# Tuning a nanobody against a Chlamydiia lipoprotein

Target, a type VI lipoprotein IgE-like C-terminal domain-containing protein from Chlamydiia bacterium: MNRMRLGICLLLFALVTSCTAQKQEETLTIQIRTTKSTNRGTPLYMIVKEATMAEYLLDDYHEIATQSFWKESEEKHLVKKVIIPGKTNKIVIDVPKKEGSMGLYFIFSNPGECWKYMIDQPQSKRVKVLLGEDQYEAINVYDG

Starting nanobody (VHH): EVQLVESGGGLVQAGGSLRLSCVASGITFGSPLMAWYRQPPGNERDWVATIDDGGTDYADSVKGRFTVSRDNAKNTLYLQMNSLEPEDTATYYCWDNIRMIWGQGTLVTVSS

Backbone model:
């Protein structure tokens, strides 16, 4: 009639109470399609960072490119990724739940006019990018 | 004027190893983004490996066999190539992203 089963039941109760609530993370998914001629066949950086419309409009190519190569940035949610021509790249970024915007910046070696793009309210969005030789050719944004 | 000079190529038997070097002459600071490419005989130049301040990346065909590294104090990029196969036969080039230049290449021949 002596059973040590009482101690096991107490341990099971402690384990059950630890996982009742989970904060949902928000993400931004970016799929980048390239060809072997993208950036004239050489690697390029993509930068993703938080930006207001005012900041985005003022963002200068040389300033952003210098930040990507020469000094560490203290800007929020800055992500730097290398894009290899001829490959499709998928990047998932955690984003804040608060209202805001993200700038996408493509550091082409010989950039055309289409080198930056703004995503308003990036939470749970999917972005498809087509990169050409010297600039992006298309960007499409989808919900969920 | 900055030049990239690759060295360390040669003839090696399948299963062997080689270490390639790419030395940047001139200004001594390192480029944050550099890459190795290779051009097999009669084919297009193909990406092999990339290194930047966030890490390394490799083409699927060389993962686990090749390792890219660098010594910024010496302005030297390395490619350690292990378990070489005949399809690794190519001219190997380094690429410097900031300077937008290629090296002249070093030939690697892998015999069976």

The target site includes helical Ser68 and Phe69, strand residues Tyr45, Lys80, Val82 and Ile84, and loop residues Lys36, Gly41 to Pro43, Trp70 to Ser73, and Ser109. All structures and binding effects here are computed, not measured.

Numbering is sequential, not by antibody convention. Swapped residues belong to the binder, and the partners they touch to the target. Each mutant is built on and compared with the running best, initially the starting nanobody.

## 1. Positions 33, 52 and 98

Leu33 contacts Tyr45 and Val82, Asp52 hydrogen-bonds to Tyr45, and Ile98 meets Phe69 and Trp70. What does p.Leu33Asn + p.Asp52Asn + p.Ile98Asp do?

It is predicted to impair binding severely. No reliable placement emerges. Polar groups may suit these hydrophobic patches poorly, though no swap is tested alone.

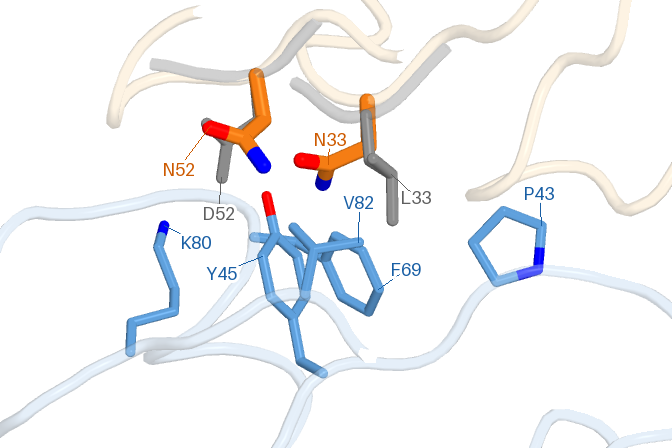
Swaps p.Leu33Asn + p.Asp52Asn overlaid on the earlier pose near Tyr45 and Val82, with old side chains gray, new ones orange and target residues blue. In every panel, a dashed line is a polar contact in that particular model; a bond that most other predictions lack is treated as absent in the text.

## 2. Positions 50, 95 and 97

Thr50 grazes Ile84, Trp95 covers Thr42 and Pro43, and Asn97 touches Phe69. How does p.Thr50Ile + p.Trp95Tyr + p.Asn97Ile fare?

This mutant is expected to be a far weaker binder. Its position on the target is uncertain, so contacts cannot explain why.

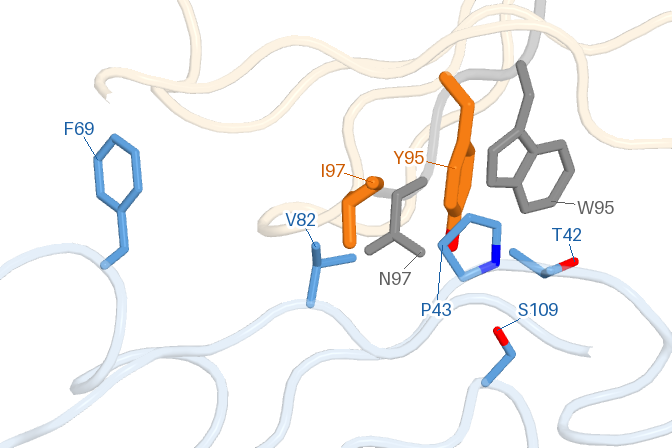
Swaps p.Trp95Tyr + p.Asn97Ile with target Thr42, Pro43 and Phe69.

## 3. Positions 30, 97 and 98

Gly30 brushes Trp70, while Asn97 and Ile98 lie against Phe69, the latter also against Trp70. What follows from p.Gly30Ile + p.Asn97Leu + p.Ile98Val?

Affinity is expected to fall sharply, and the modelled complex is unreliable. Extra bulk at 30 or 97 might crowd the interface.

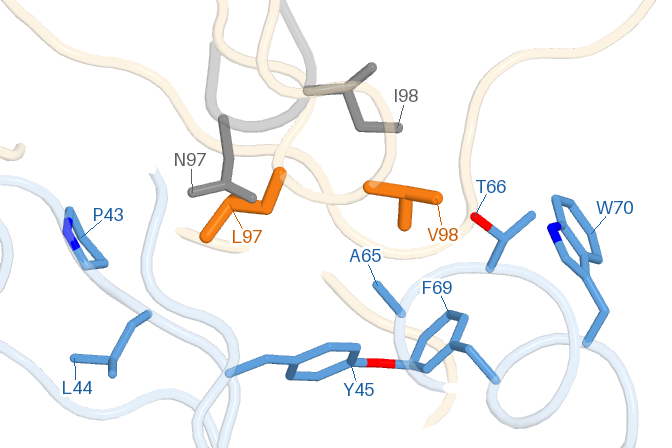
Swaps p.Asn97Leu + p.Ile98Val with target Tyr45, Phe69 and Trp70.

## 4. Position 29

Phe29, in CDR1, rests against Trp70. What happens with p.Phe29Arg?

The swap is predicted to improve binding and gives the new running best. Arg29 still lies against Trp70 and also hydrogen-bonds to its backbone. A long side chain with a polar tip probably serves both roles, outweighing the loss of binder Asp52's packing with Tyr45 and binder Asp53's salt bridge to Lys80.

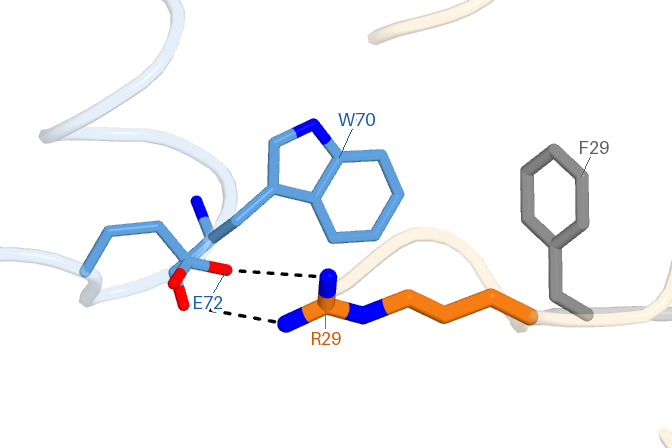
Swap p.Phe29Arg with target Trp70 and Glu72.

## 5. Position 97

In the running best, CDR3's Asn97 touches Pro43 and hydrogen-bonds to its backbone. What is the effect of p.Asn97Gly?

It is expected to reduce affinity. Gly97 holds no lasting contact. Binder Asp53 regains Lys80, but that apparently fails to repay the lost hydrogen bond.

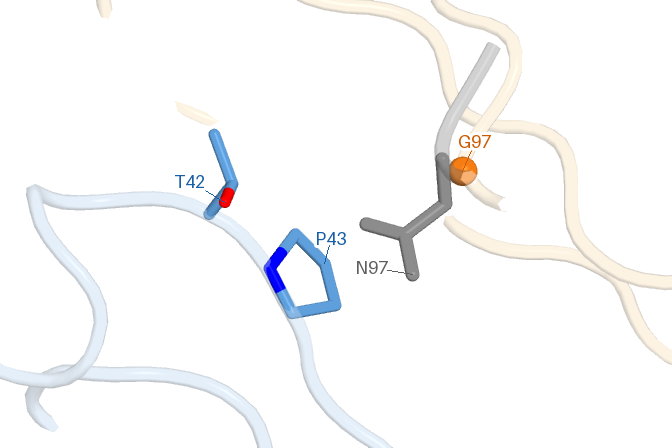
Swap p.Asn97Gly with target Thr42 and Pro43.

## 6. Positions 97, 98 and 100

Asn97 bonds to Pro43, Ile98 contacts Phe69 and Trp70, and Met100 touches Ser109. How does p.Asn97Leu + p.Ile98Thr + p.Met100Ala compare?

A much weaker binder is expected. Leu97 trades Pro43 for Tyr45 and Phe69, Thr98 keeps only Trp70, and Ala100 loses Ser109. These CDR3 losses may add up.

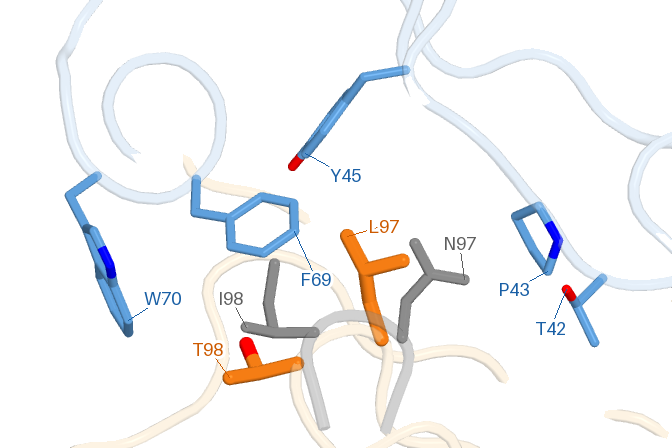
Swaps p.Asn97Leu + p.Ile98Thr with target Pro43, Tyr45, Phe69 and Trp70.

## 7. Positions 29, 57 and 97

Arg29 and Asn97 bond to the backbones of Trp70 and Pro43, respectively, while Asp57 skims Ile84. What comes of p.Arg29Ser + p.Asp57Leu + p.Asn97Leu?

Binding is predicted to be badly impaired, with no dependable docking arrangement. Removing both bonding side chains is a plausible cause.

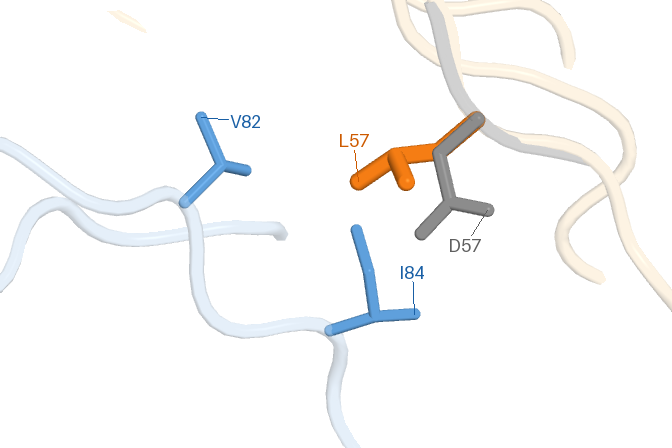
Swap p.Asp57Leu overlaid on the earlier pose near target Val82 and Ile84.

## 8. Positions 32, 98 and 100

Pro32 and Ile98 both lean on Phe69 and Trp70, and Met100 meets Ser109. What does p.Pro32Asn + p.Ile98Ala + p.Met100Thr bring?

The combination is expected to enhance affinity and becomes the running best. Ala98 and Thr100 keep their predecessors' partners. Asn32 hydrogen-bonds to Tyr45 and the Ser68 backbone, and makes a backbone-to-backbone bond with Phe69. Binder Gly30 gains a backbone bond to Lys71, while binder Asn97 loses its bond to Pro43.

Unlike proline, asparagine has a backbone NH and a polar side chain, which may enable this network, although the three swaps share the credit.

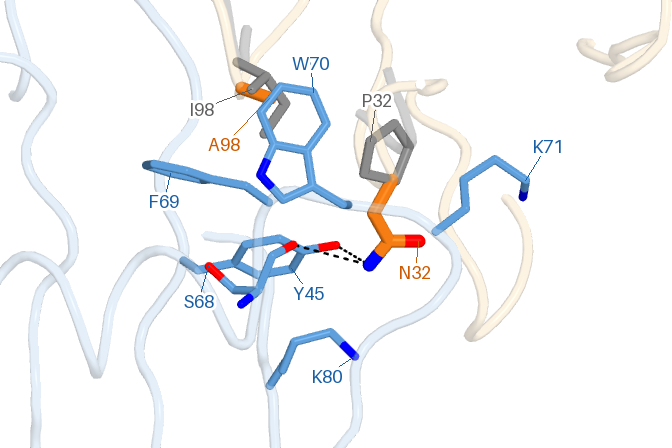
Swaps p.Pro32Asn + p.Ile98Ala with target Tyr45, Ser68, Phe69 and Trp70.

## 9. Position 32

Asn32 bonds to Tyr45, Ser68 and Phe69 and touches Trp70. Where does p.Asn32Gly lead?

It is expected to reduce affinity greatly. Gly32 only brushes Tyr45 and Phe69, and binder Gly30 loses its Lys71 bond. A backbone NH alone seems insufficient: the asparagine side chain probably anchors CDR1.

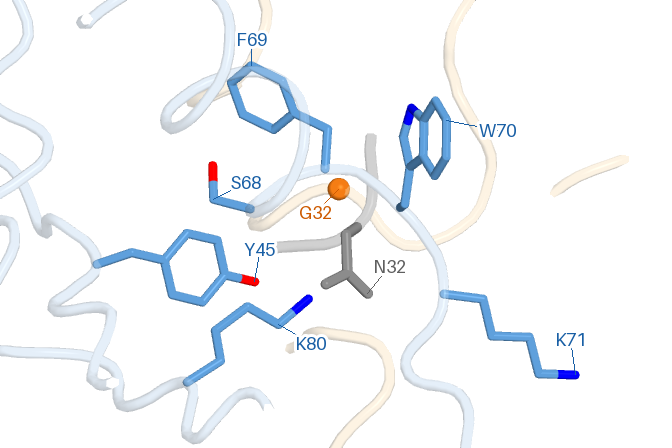
Swap p.Asn32Gly with target Tyr45, Ser68, Phe69 and Lys71.

## 10. Positions 29, 32 and 100

Arg29 lies against Trp70, Asn32 holds its hydrogen bonds, and Thr100 touches Ser109. What about p.Arg29Ser + p.Asn32Pro + p.Thr100Met?

This mutant is expected to be a weaker binder. Ser29 has no stable partner, Pro32 meets Phe69 and Trp70 without hydrogen bonds, and Met100 keeps Ser109. Binder Gly30 also releases Lys71, so a loosened CDR1 is the likely cause.

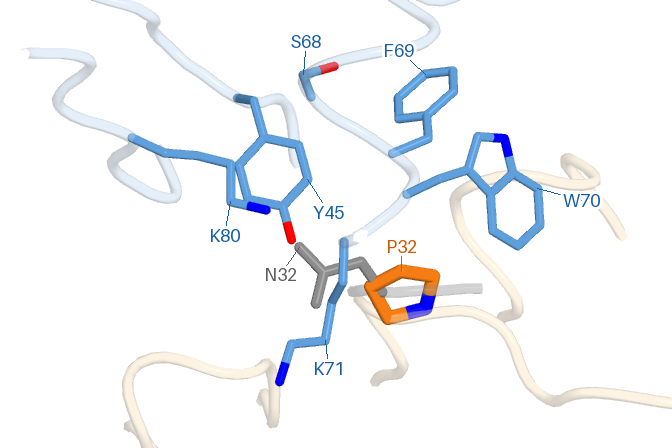
Swap p.Asn32Pro with target Tyr45, Ser68, Phe69 and Trp70.

## 11. Position 31

Ser31 makes only glancing contact with Phe69, Trp70 and Lys71. How does p.Ser31Tyr turn out?

The swap is predicted to impair binding. Tyr31 settles against Phe69, but binder Arg29 loses Trp70, and the bonds from binder Gly30 to Lys71 and binder Asn32 to Tyr45 disappear. The ring probably displaces its neighbours.

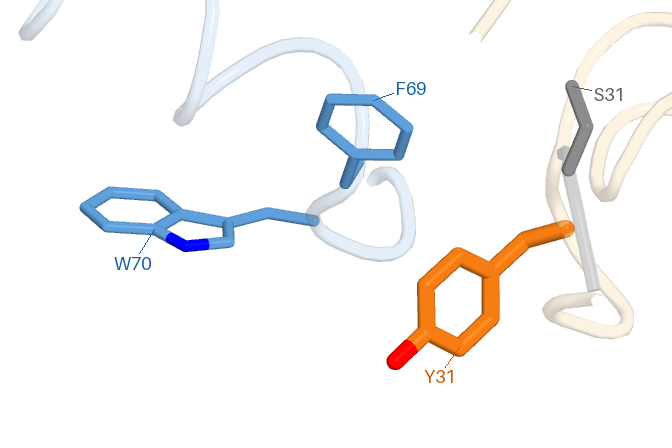
Swap p.Ser31Tyr near target Phe69 and Trp70, with the old binder overlaid on the new pose.

## 12. Position 95

Trp95 spreads across Thr42 and Pro43. What results from p.Trp95Asn?

Lower affinity is expected. Asn95 hardly reaches either residue, although binder Asn97 recovers its Pro43 bond. A small amide likely cannot replace the indole's broad surface.

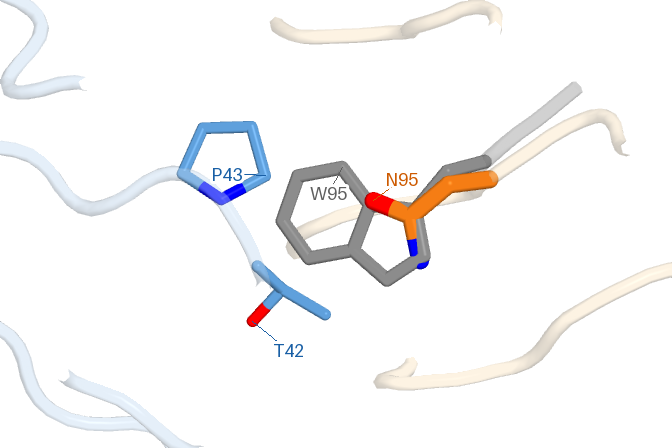
Swap p.Trp95Asn with target Thr42 and Pro43.

## 13. Position 33

Leu33 nestles against Tyr45 and Val82. How does p.Leu33Phe perform?

It is predicted to impair binding markedly. Yet Phe33 keeps both partners and adds Pro43, and binder Arg29 gains a salt bridge to Glu72. The contacts do not explain the result; the rigid ring may fit poorly.

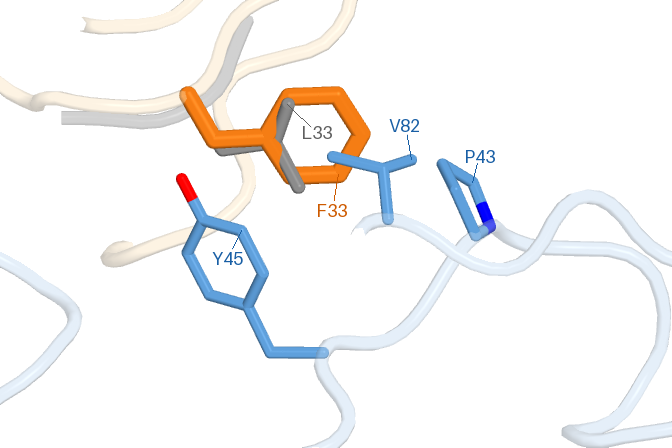
Swap p.Leu33Phe with target Pro43, Tyr45 and Val82.

## 14. Position 97

Asn97 now only grazes Pro43, Tyr45 and Phe69. What does p.Asn97Gly do in this background?

Here it is expected to enhance affinity, giving a new running best. Gly97 merely brushes Phe69, but binder Asn32 and Leu33 now press against that ring, and binder Arg29 bonds to the Lys71 backbone. Unlike in mutant 5, there is no Pro43 bond to lose, and removing the side chain may let CDR1 settle closer.

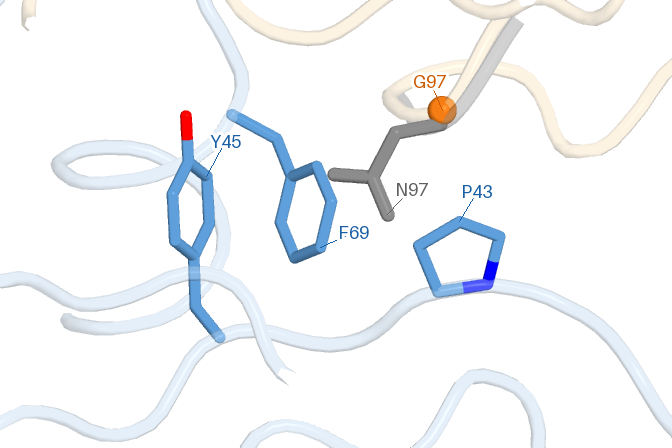
Swap p.Asn97Gly with target Pro43, Tyr45 and Phe69.

## 15. Positions 29, 30 and 95

Arg29 engages Trp70, Lys71 and Ser73, Gly30 bonds to the Lys71 backbone, and Trp95 covers Thr42 and Pro43. What is the outcome of p.Arg29Trp + p.Gly30Tyr + p.Trp95Val?

A far weaker binder is expected. Neither new aromatic holds a contact, Val95 keeps only Thr42, and binder Asn32 loses its Ser68 bond. Disruption of both patches probably contributes.

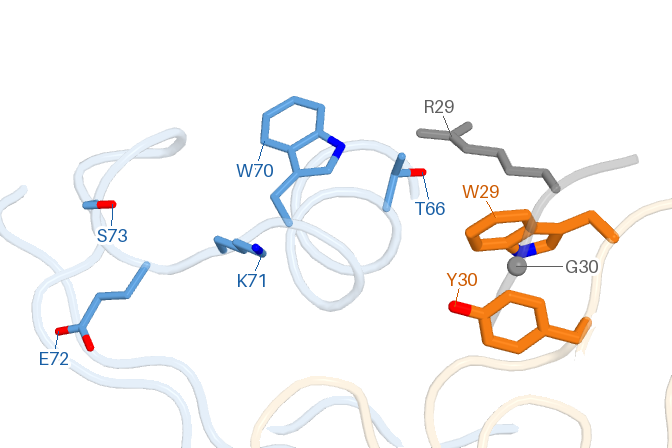
Swaps p.Arg29Trp + p.Gly30Tyr with target Trp70, Lys71 and Ser73.

## What the target wants

The best design is mutant 14, carrying p.Phe29Arg + p.Pro32Asn + p.Asn97Gly + p.Ile98Ala + p.Met100Thr. It is expected to be a much stronger binder than the start, and its interface is modelled with confidence.

Final sequence: EVQLVESGGGLVQAGGSLRLSCVASGITRGSNLMAWYRQPPGNERDWVATIDDGGTDYADSVKGRFTVSRDNAKNTLYLQMNSLEPEDTATYYCWDGARTIWGQGTLVTVSS

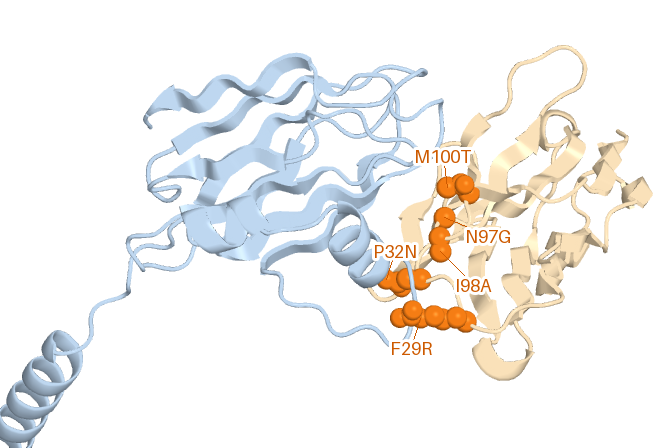
The final complex, with the target pale blue, the binder pale orange and side chains differing from the start as orange spheres.

The predictions favor a CDR1 that hydrogen-bonds along target Ser68 to Ser73: long, polar Arg29, small residues at 30 and 31, and Asn32, which also reaches target Tyr45. Binder position 33 suits leucine against target Tyr45, Phe69 and Val82, and position 95 suits tryptophan over target Thr42 and Pro43. Binder Ala98 suffices beside the target's aromatic pair, while Gly97 is favored only where asparagine has lost its Pro43 bond.

Supporting contacts join binder Tyr37, Glu44, Asp52 and Asp53 to target Gly41, Lys36, Tyr45 and Lys80, respectively. The predictions argue against aromatics at binder positions 31 and 33, shrinking 32 or 95, and trading hydrogen bonds for hydrophobic bulk.